Mutating an antibody Fv against a PadR-family domain

The starting design is an antibody Fv that lies across a largely helical face of its target, the PadR N-terminal domain-containing transcription regulator from Eubacteriales. Binding was never measured, and every structure and effect described here comes from prediction.

Target: MARGKKSDKDSGHSFEDYFKRAASPMLVLYLLSEEPMYVYQMTQELERRSFGVYTLSLLYPVIYRLVDQGYLEEGDKQISPDNRVRQYYRITDAGREYLHSLFPRYLKLHQAVLDIMDAGTDLGGSNR

Starting design: VH: EVQLVESGGGLVQPGGSLRLSCAASGFTISNYKIHWVRQAPGKGLEWVASIRASLGSTYYADSVKGRFTISADTSKNTAYLQMNSLRAEDTAVYYCARFSGLRGLAYWGQGTLVTVSS VL: DIQMTQSPSSLSASVGDRVTITCRASQSISSYLAWYQQKPGKAPKLLIYSASYLQSGVPSRFSGSRSGTDFTLTISSLQPEDFATYYCQQFYSTPYTFGQGTKVEIK

Predicted complex (target, then binder):
Amino acid sequence: MARGKKSDKDSGHSFEDYFKRAASPMLVLYLLSEEPMYVYQMTQELERRSFGVYTLSLLYPVIYRLVDQGYLEEGDKQISPDNRVRQYYRITDAGREYLHSLFPRYLKLHQAVLDIMDAGTDLGGSNR
Amino acid sequence: EVQLVESGGGLVQPGGSLRLSCAASGFTISNYKIHWVRQAPGKGLEWVASIRASLGSTYYADSVKGRFTISADTSKNTAYLQMNSLRAEDTAVYYCARFSGLRGLAYWGQGTLVTVSS
Amino acid sequence: DIQMTQSPSSLSASVGDRVTITCRASQSISSYLAWYQQKPGKAPKLLIYSASYLQSGVPSRFSGSRSGTDFTLTISSLQPEDFATYYCQQFYSTPYTFGQGTKVEIK
């Protein structure tokens, strides 16, 4: 077997993987700002709301870090609609403030990328 | 284009029942919360109920708890407000609106009038 | 429940005036506040979301700010089309309460 197949298949280094790792804390905080959820439920909501684009196999590292930082907390275990005992998580007040700070930072970085790439040249539409 | 169209308003006697519909187009209602907000004649806005259809989560204002039921039929892309045990103070224009947690209620229907009087 | 105390209940102003409307939340709501404009016979229109962000298509003369539990909507130079009723709403927790409204009238 070609050696390059193993080294070139570092899937943890794909563009999508880096982007999702960077964005997942903000998206998890957003989901939980609406209501408490368990992890699989959060995964389903991310996929549903993104029309299949935002798929993650592992949210637990993101959630555990957010809990450790005080932005999330563990709720009671509850029986979910699929009749399983599930650990629910909820956002803290600190988490809500952090989420609020993240969104403008994301928008600023997103716009900066577009500006560098001149991606808006054909978007000089109604206001231009 | 995102659109919400309310229907089912009308004149009803106290103690009666009415079902309002909120037909959505240009988006999938299971991806958003749908809210009902009402406004009595000459009065301010009052939040009534919300549903997140994908989670089955519903919430109600205290003034309507036990009397109103919000629901959704995702196959028809429509939300509903079942109003039972209606009172004169329920007389209002009823709006449905699409909620976004970052934007609040950015998209509203035109409203449907419910009049509760004998 | 979170009470939203909006003031003033009404005001009269002339075209070109700077107008300031306030809402105070009865507890912390972070920045989970929206401002709406409503004209007679029309549905409300979102102006400001997350306390300070301008909704697309809303003129830049509208701005929002937060100081703790106090929130402010400012119209820097009032225009004829700005005579309307304005509402704040918290969306931090249910019930998602509105302020009582501020009617802005032409002087």

The prefixes H: and L: mark the heavy and light chains, each numbered sequentially, and target residues carry no prefix. CDR-H1 and CDR-H2 meet a charged patch comprising Glu34, Glu35, Glu45, Arg48 and Arg49. CDR-H3 reaches Tyr30 and Phe103, while the light chain follows the helix from Asp93 to Pro104. Each variant is made from, and compared with, the best design so far, the incumbent.

The first variant combines L:Tyr92→Phe and L:Tyr96→Arg in CDR-L3. L:Tyr92 hydrogen-bonds to Asp93 and rests against Arg96, whereas L:Tyr96 only grazes Glu34. The calculation disfavors the pair and yields no reliable pose. Removing the hydroxyl that Asp93 accepts may contribute, though the added arginine could also be responsible.

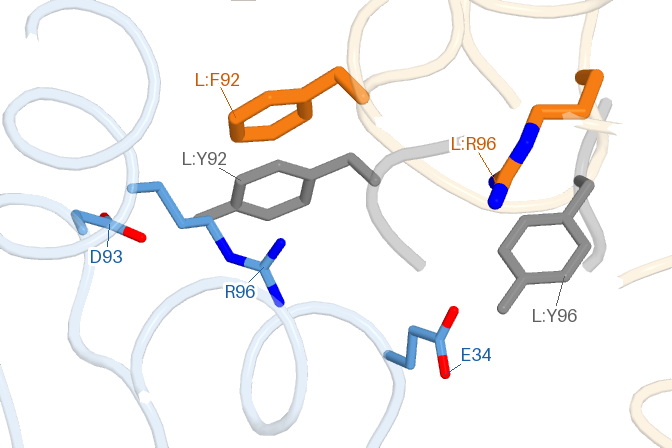
L:Tyr92→Phe and L:Tyr96→Arg with Glu34, Asp93 and Arg96; in close-ups, old side chains are gray, new ones orange and target residues blue. In every panel, a dashed line is a polar contact in that particular model; the discussion ignores those that don't recur across predictions.

H:Ser57→Lys, H:Ser100→Ile and H:Leu102→Val come next. H:Ser57 hydrogen-bonds to Glu35, H:Ser100 brushes Tyr30, and H:Leu102 sits against Tyr30 and Phe103. This variant is strongly disfavored and cannot be placed with confidence. Valine may be too short to span the two rings, but its effect cannot be separated from the others.

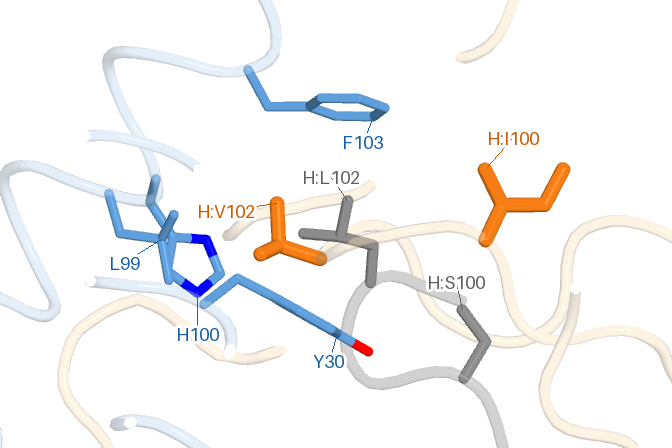
H:Leu102→Val and H:Ser100→Ile with Tyr30, Leu99, His100 and Phe103.

H:Ser57→Thr revisits the partner of Glu35, together with L:Ser52→Asp at a CDR-L2 position that has no steady contact. The calculation favors this variant, which becomes the incumbent. Threonine keeps the hydrogen bond and adds packing against Glu35, plausibly through its extra methyl, while the aspartate hydrogen-bonds to His100. H:Lys33 also gains a salt bridge to Glu35, the H:Gly101 backbone bonds to Glu34, and L:Tyr53 to the His100 backbone. Either mutation may underlie the gain.

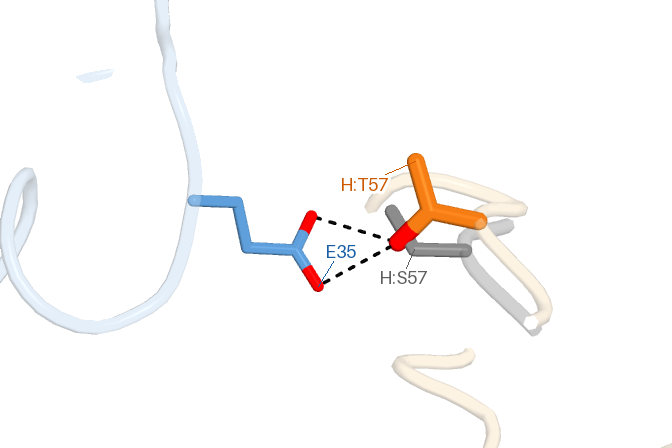
H:Ser57→Thr with Glu35.

H:Thr57→Asn is then joined by H:Phe99→Trp and H:Leu102→Phe. The original residues respectively hold Glu35, skim Glu34 and lean on Phe103. The combination is disfavored. Asparagine preserves the Glu35 contacts, H:Tyr59 adds more, and the phenylalanine reaches Leu99 as well as Phe103. However, tryptophan makes only glancing contact and H:Gly101 loses its backbone bond to Glu34, so the larger rings may unsettle CDR-H3.

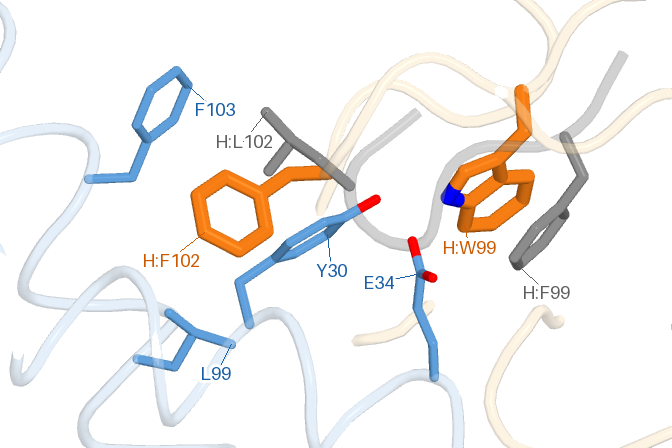
H:Leu102→Phe and H:Phe99→Trp with Tyr30, Glu34, Leu99 and Phe103.

L:Ser31→Met and L:Ser50→Asn alter two serines beside His100, the first packed against it and the second scarcely in contact. The calculation strongly disfavors them. No dependable pose emerges, and crowding around the histidine is only a conjecture.

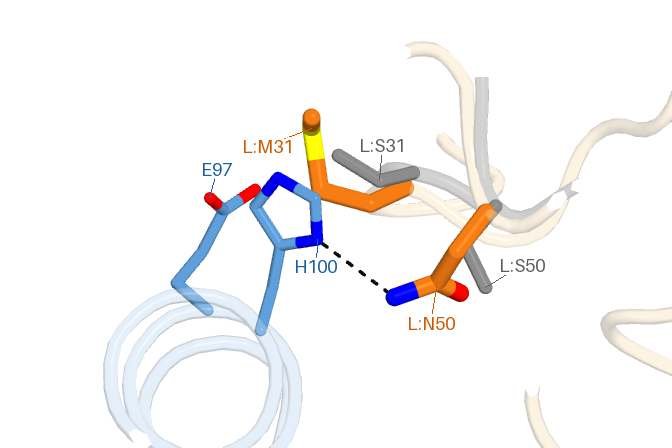
L:Ser31→Met and L:Ser50→Asn with Glu97 and His100.

Another variant brings together H:Asn31→Val, H:Lys33→Arg and L:Tyr32→Gln. The asparagine lies against Arg48, the lysine binds the Glu34 backbone and pairs with Glu35, and the tyrosine covers Ser33 and Arg96. The calculation favors the set, and all three are carried forward. Arginine forms salt bridges with both Glu34 and Glu35, as its broad guanidinium group allows. Valine packs against Arg49, glutamine makes only faint contact, and L:Tyr92 gains packing on Asp93. The double bridge is an attractive explanation, although it is not isolated.

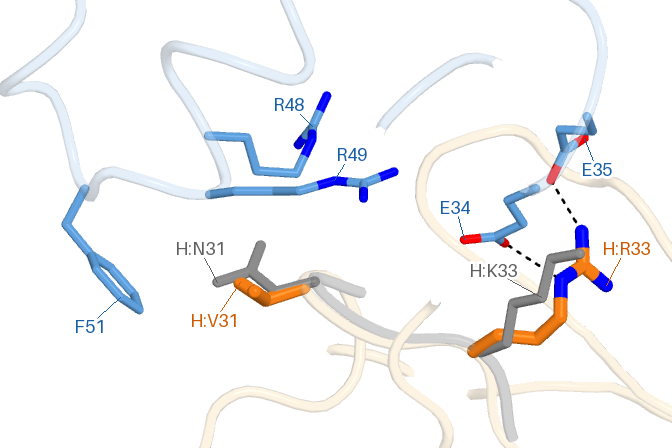
H:Asn31→Val and H:Lys33→Arg with Glu34, Glu35, Arg48, Arg49 and Phe51.

H:Arg52→Leu removes a salt bridge to Glu34, along with a positive charge close to Arg49. It is accompanied by H:Ser100→Ala and H:Leu102→Tyr, at the residues that brush Tyr30 and pack against Tyr30 and Phe103. The result is strongly disfavored, with no trustworthy pose. Losing the salt bridge may cost more than relieving the repulsion returns.

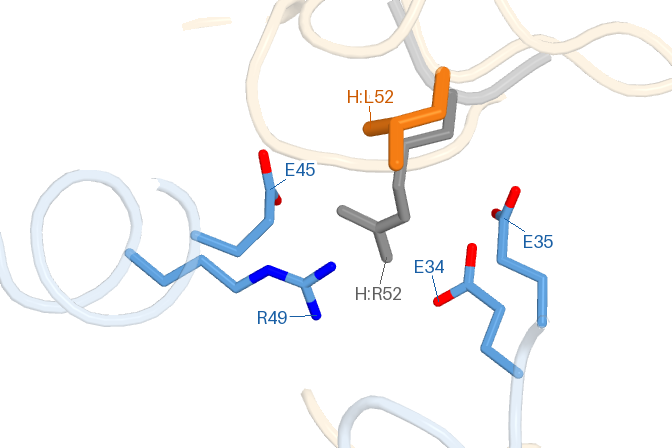
H:Arg52→Leu with Glu34, Glu35, Glu45 and Arg49, the variant laid onto the earlier design's pose.

H:Gly101→Glu replaces a residue whose backbone bonds to Tyr30, and L:Ser31→Asn one that abuts His100. The calculation strongly disfavors the pair and finds no settled placement. Glutamate would add bulk and negative charge near Glu34, a plausible liability, though the asparagine may share the blame.

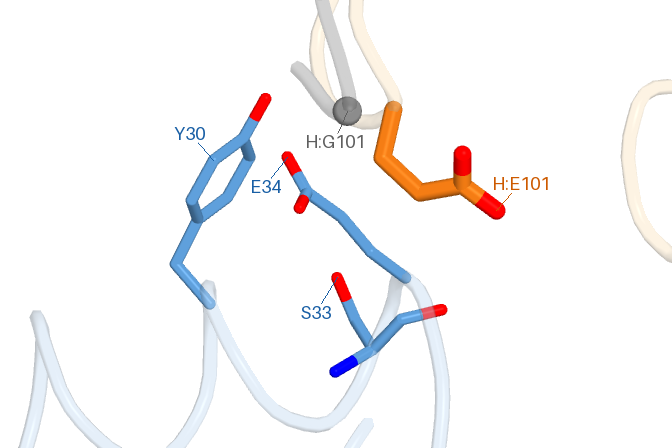
H:Gly101→Glu with Tyr30, Ser33 and Glu34.

In CDR-L1, L:Ser30→Tyr and L:Ser31→Arg enlarge neighboring residues. The former touches Arg96 and hydrogen-bonds to Glu97, and the latter meets His100. This variant is disfavored. Tyrosine bonds to Asp93 instead and arginine stays against His100, but the pose shifts, and both L:Asp52 and L:Tyr53 lose their bonds to His100. The extra bulk appears to displace CDR-L2, despite new packing on the histidine from H:Leu102 and L:Gln32.

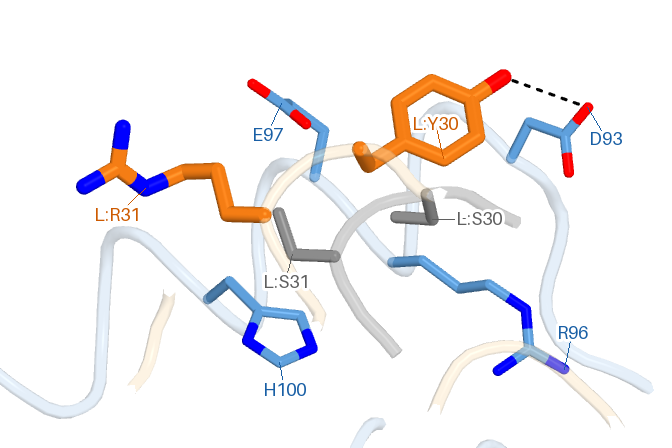
L:Ser30→Tyr and L:Ser31→Arg with Asp93, Arg96, Glu97 and His100.

H:Leu55→Tyr and L:Tyr53→Ser affect both ends of the interface. The leucine nestles among Glu35, Gln41 and Glu45, while the tyrosine bonds to the His100 backbone and covers His100, Phe103 and Pro104. They are strongly disfavored, leaving the pose uncertain. A ring may fit poorly in the first site, and serine is probably too small for the second.

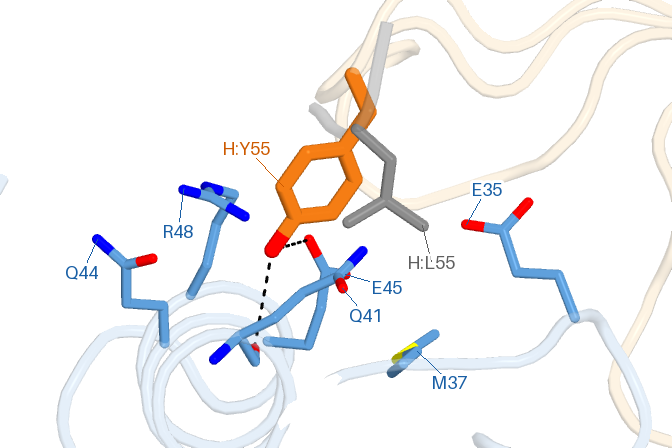
H:Leu55→Tyr with Glu35, Met37, Gln41, Gln44, Glu45 and Arg48.

H:Val31→Ile, H:Leu102→Tyr and L:Asp52→Leu change residues that contact, in turn, Arg49, the Tyr30 and Phe103 rings, and His100. The calculation disfavors the trio. Isoleucine extends to Arg48 and Phe51, and the new tyrosine hydrogen-bonds to His100 but leaves Tyr30. Leucine cannot replace the aspartate's hydrogen bond, and L:Tyr53 also releases His100, losses that may outweigh the gains. Since a pose survives here, H:Tyr102 alone is unlikely to explain its disappearance in the variant with H:Arg52→Leu.

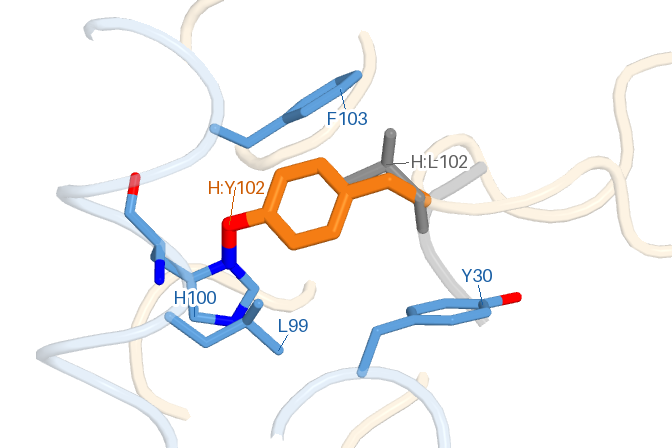
H:Leu102→Tyr with Tyr30, Leu99, His100 and Phe103.

L:Ser31→Arg, beside His100, is next paired with H:Ser100→Asn, where serine just reaches Tyr30. The calculation is essentially indifferent, and the incumbent stays. Asparagine hydrogen-bonds to Tyr30 and arginine forms a salt bridge with Glu97, but L:Ser30 loses its own bond to that glutamate, so the gains may be offset by the exchange. Arginine can evidently be accommodated, which casts suspicion on L:Tyr30 for the earlier shift.

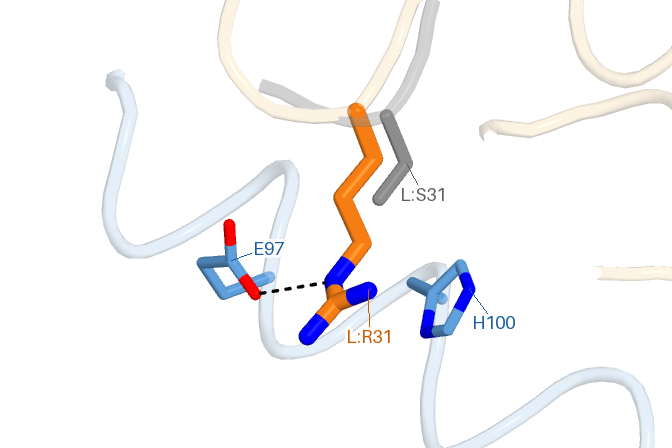
L:Ser31→Arg with Glu97 and His100.

H:Arg33→Thr, H:Ser54→Phe and L:Asp52→Gly remove the side chains that bridge Glu34 and Glu35, bond to Glu45 and bond to His100, respectively. The variant is strongly disfavored and has no convincing pose. Giving up three polar anchors together is a likely cause, though their shares are unknown.

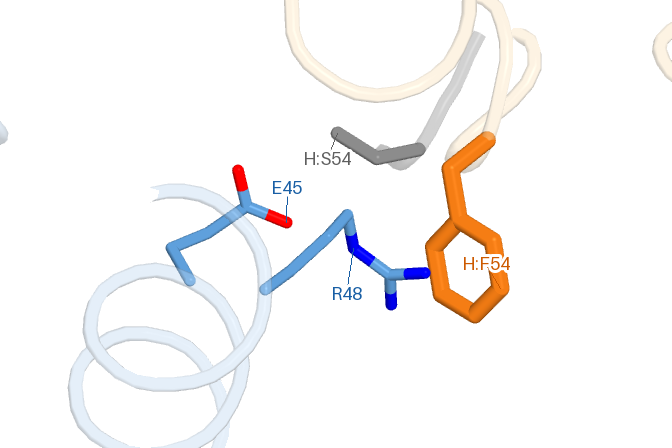
H:Ser54→Phe with Glu45 and Arg48, the variant laid onto the earlier design's pose.

H:Arg33→Tyr changes the same partner of Glu34 and Glu35, now with L:Ser50→Tyr at the edge of His100. The calculation strongly disfavors this pair, again without a secure placement. Both variants that neutralize H:33 fare badly, consistent with a need for positive charge, although crowding at L:50 could also contribute.

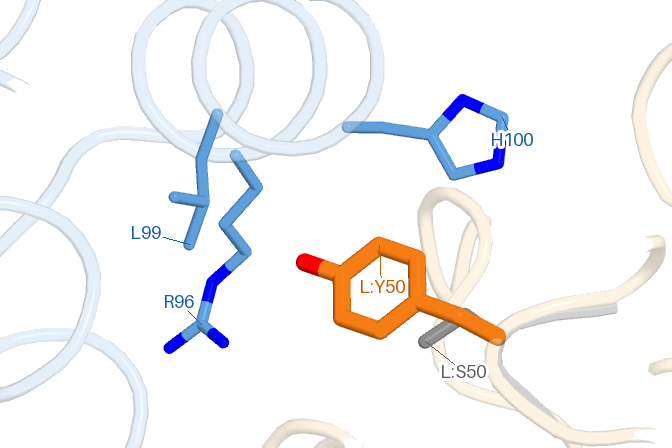
L:Ser50→Tyr with Arg96, Leu99 and His100.

L:Tyr53→Met replaces the ring that binds the His100 backbone and lies over His100, Phe103 and Pro104. It comes with L:Thr94→Pro, at a position without steady contact. The pair is favored by the calculation and becomes the incumbent. Methionine gives up the hydrogen bond but packs against all three residues, suggesting that nonpolar coverage matters more than the hydroxyl. Proline remains clear of the target, and might help by stiffening CDR-L3.

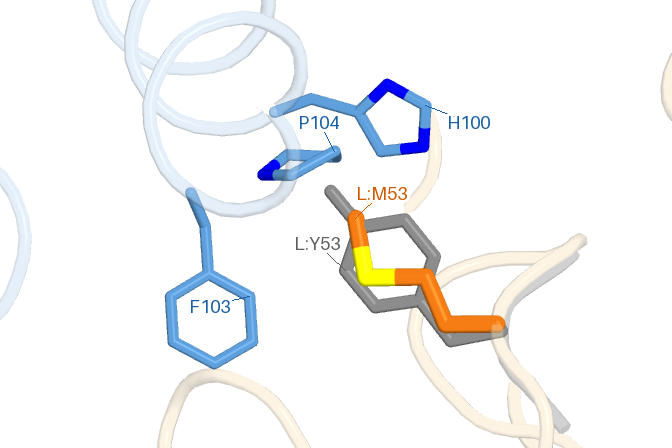
L:Tyr53→Met with His100, Phe103 and Pro104.

H:Thr28→Asp, H:Ser30→Gln and L:Ser28→Thr are peripheral, since neither heavy-chain residue has a steady contact and L:Ser28 only skims Asp93. The calculation favors them, and all are retained. The longer glutamine reaches Arg48 with a hydrogen bond, the most direct candidate for the gain, while the other two add no contacts of their own. Elsewhere, L:Gln32 bonds to Arg96 and H:Thr57 packs on Glu35, although H:Val31 leaves Arg48 and H:Tyr32 leaves Arg49.

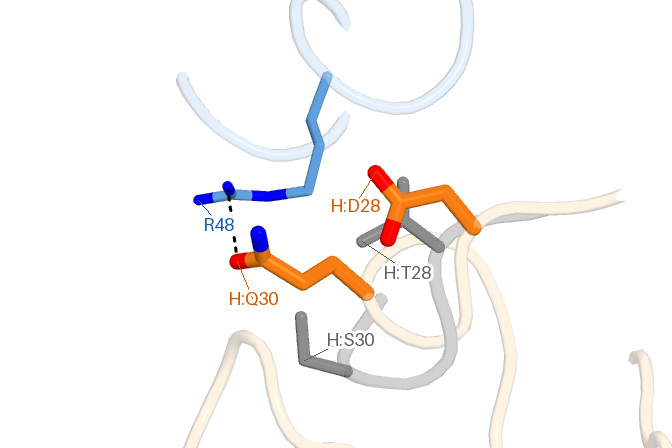
H:Ser30→Gln and H:Thr28→Asp with Arg48.

H:Ala53→Pro changes a CDR-H2 residue with no steady contact, and H:Ser100→Tyr one that lightly touches Tyr30 and Glu34. This variant is strongly disfavored. Neither new residue engages the target. H:Arg33 trades Glu35 for Glu34, and H:Arg52 loses its salt bridges to Glu35 and Glu45. Proline may distort the loop next to H:Arg52, or tyrosine may force a different fit.

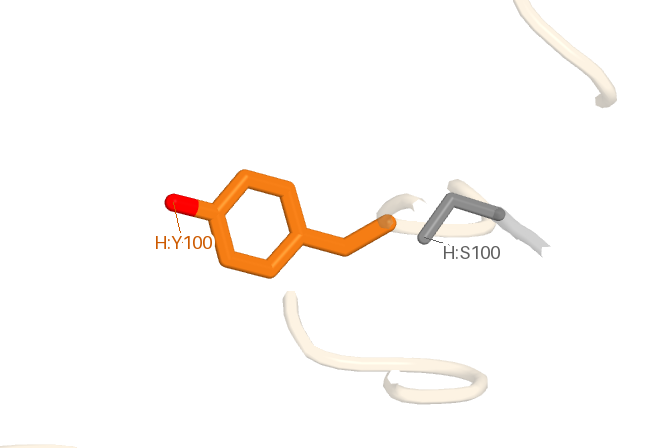
H:Ser100→Tyr, with the old binder laid onto the new pose and no target residue close enough to draw.

The best design overall is thus the incumbent formed with H:Thr28→Asp, H:Ser30→Gln and L:Ser28→Thr. It also inherits H:Asn31→Val, H:Lys33→Arg, H:Ser57→Thr, L:Tyr32→Gln, L:Ser52→Asp, L:Tyr53→Met and L:Thr94→Pro. The calculation strongly favors it over the start, although confidence in its predicted interface is only moderate.

Final design: VH: EVQLVESGGGLVQPGGSLRLSCAASGFDIQVYRIHWVRQAPGKGLEWVASIRASLGTTYYADSVKGRFTISADTSKNTAYLQMNSLRAEDTAVYYCARFSGLRGLAYWGQGTLVTVSS VL: DIQMTQSPSSLSASVGDRVTITCRASQTISSQLAWYQQKPGKAPKLLIYSADMLQSGVPSRFSGSRSGTDFTLTISSLQPEDFATYYCQQFYSPPYTFGQGTKVEIK

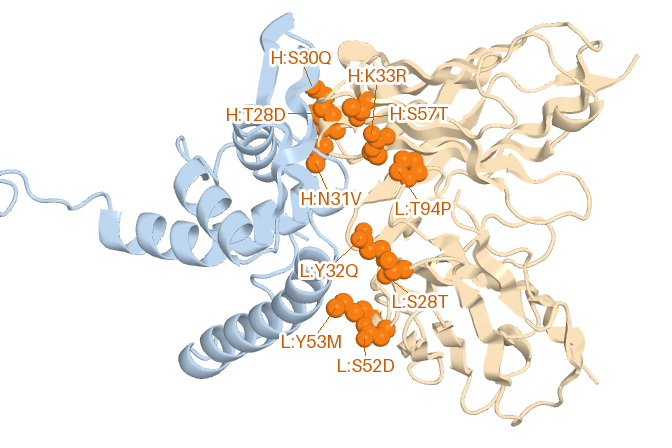
The final complex, with the target pale blue, the binder pale orange and side chains that differ from the start as orange spheres.

Against this target, the predictions favor positive charge facing Glu34, Glu35 and Glu45, supplied by arginines at H:33 and H:52 and supported by small hydroxyl residues at H:54 and H:57. They favor flexible nonpolar side chains where packing dominates: leucine at H:55 by Met37 and Gln41, leucine at H:102 against Tyr30 and Phe103, and methionine at L:53 over Phe103 and Pro104. At the edge, valine at H:31 covers Arg49 and Phe51, and glutamine at H:30 reaches Arg48. Along the helix bearing Asp93, Arg96 and Glu97, the preferred partners are polar or charged, namely L:Tyr92, L:Gln32, L:Ser30 and the framework residue L:Arg66. Glycine at H:101 and serine at L:50 bind through their backbones and seem best left small. Because mutations were always combined, the cautions are inferences, but the predictions argue against neutralizing the heavy-chain arginines, adding aromatic bulk to CDR-H2 or CDR-H3, and gaining new contacts at the expense of those around His100.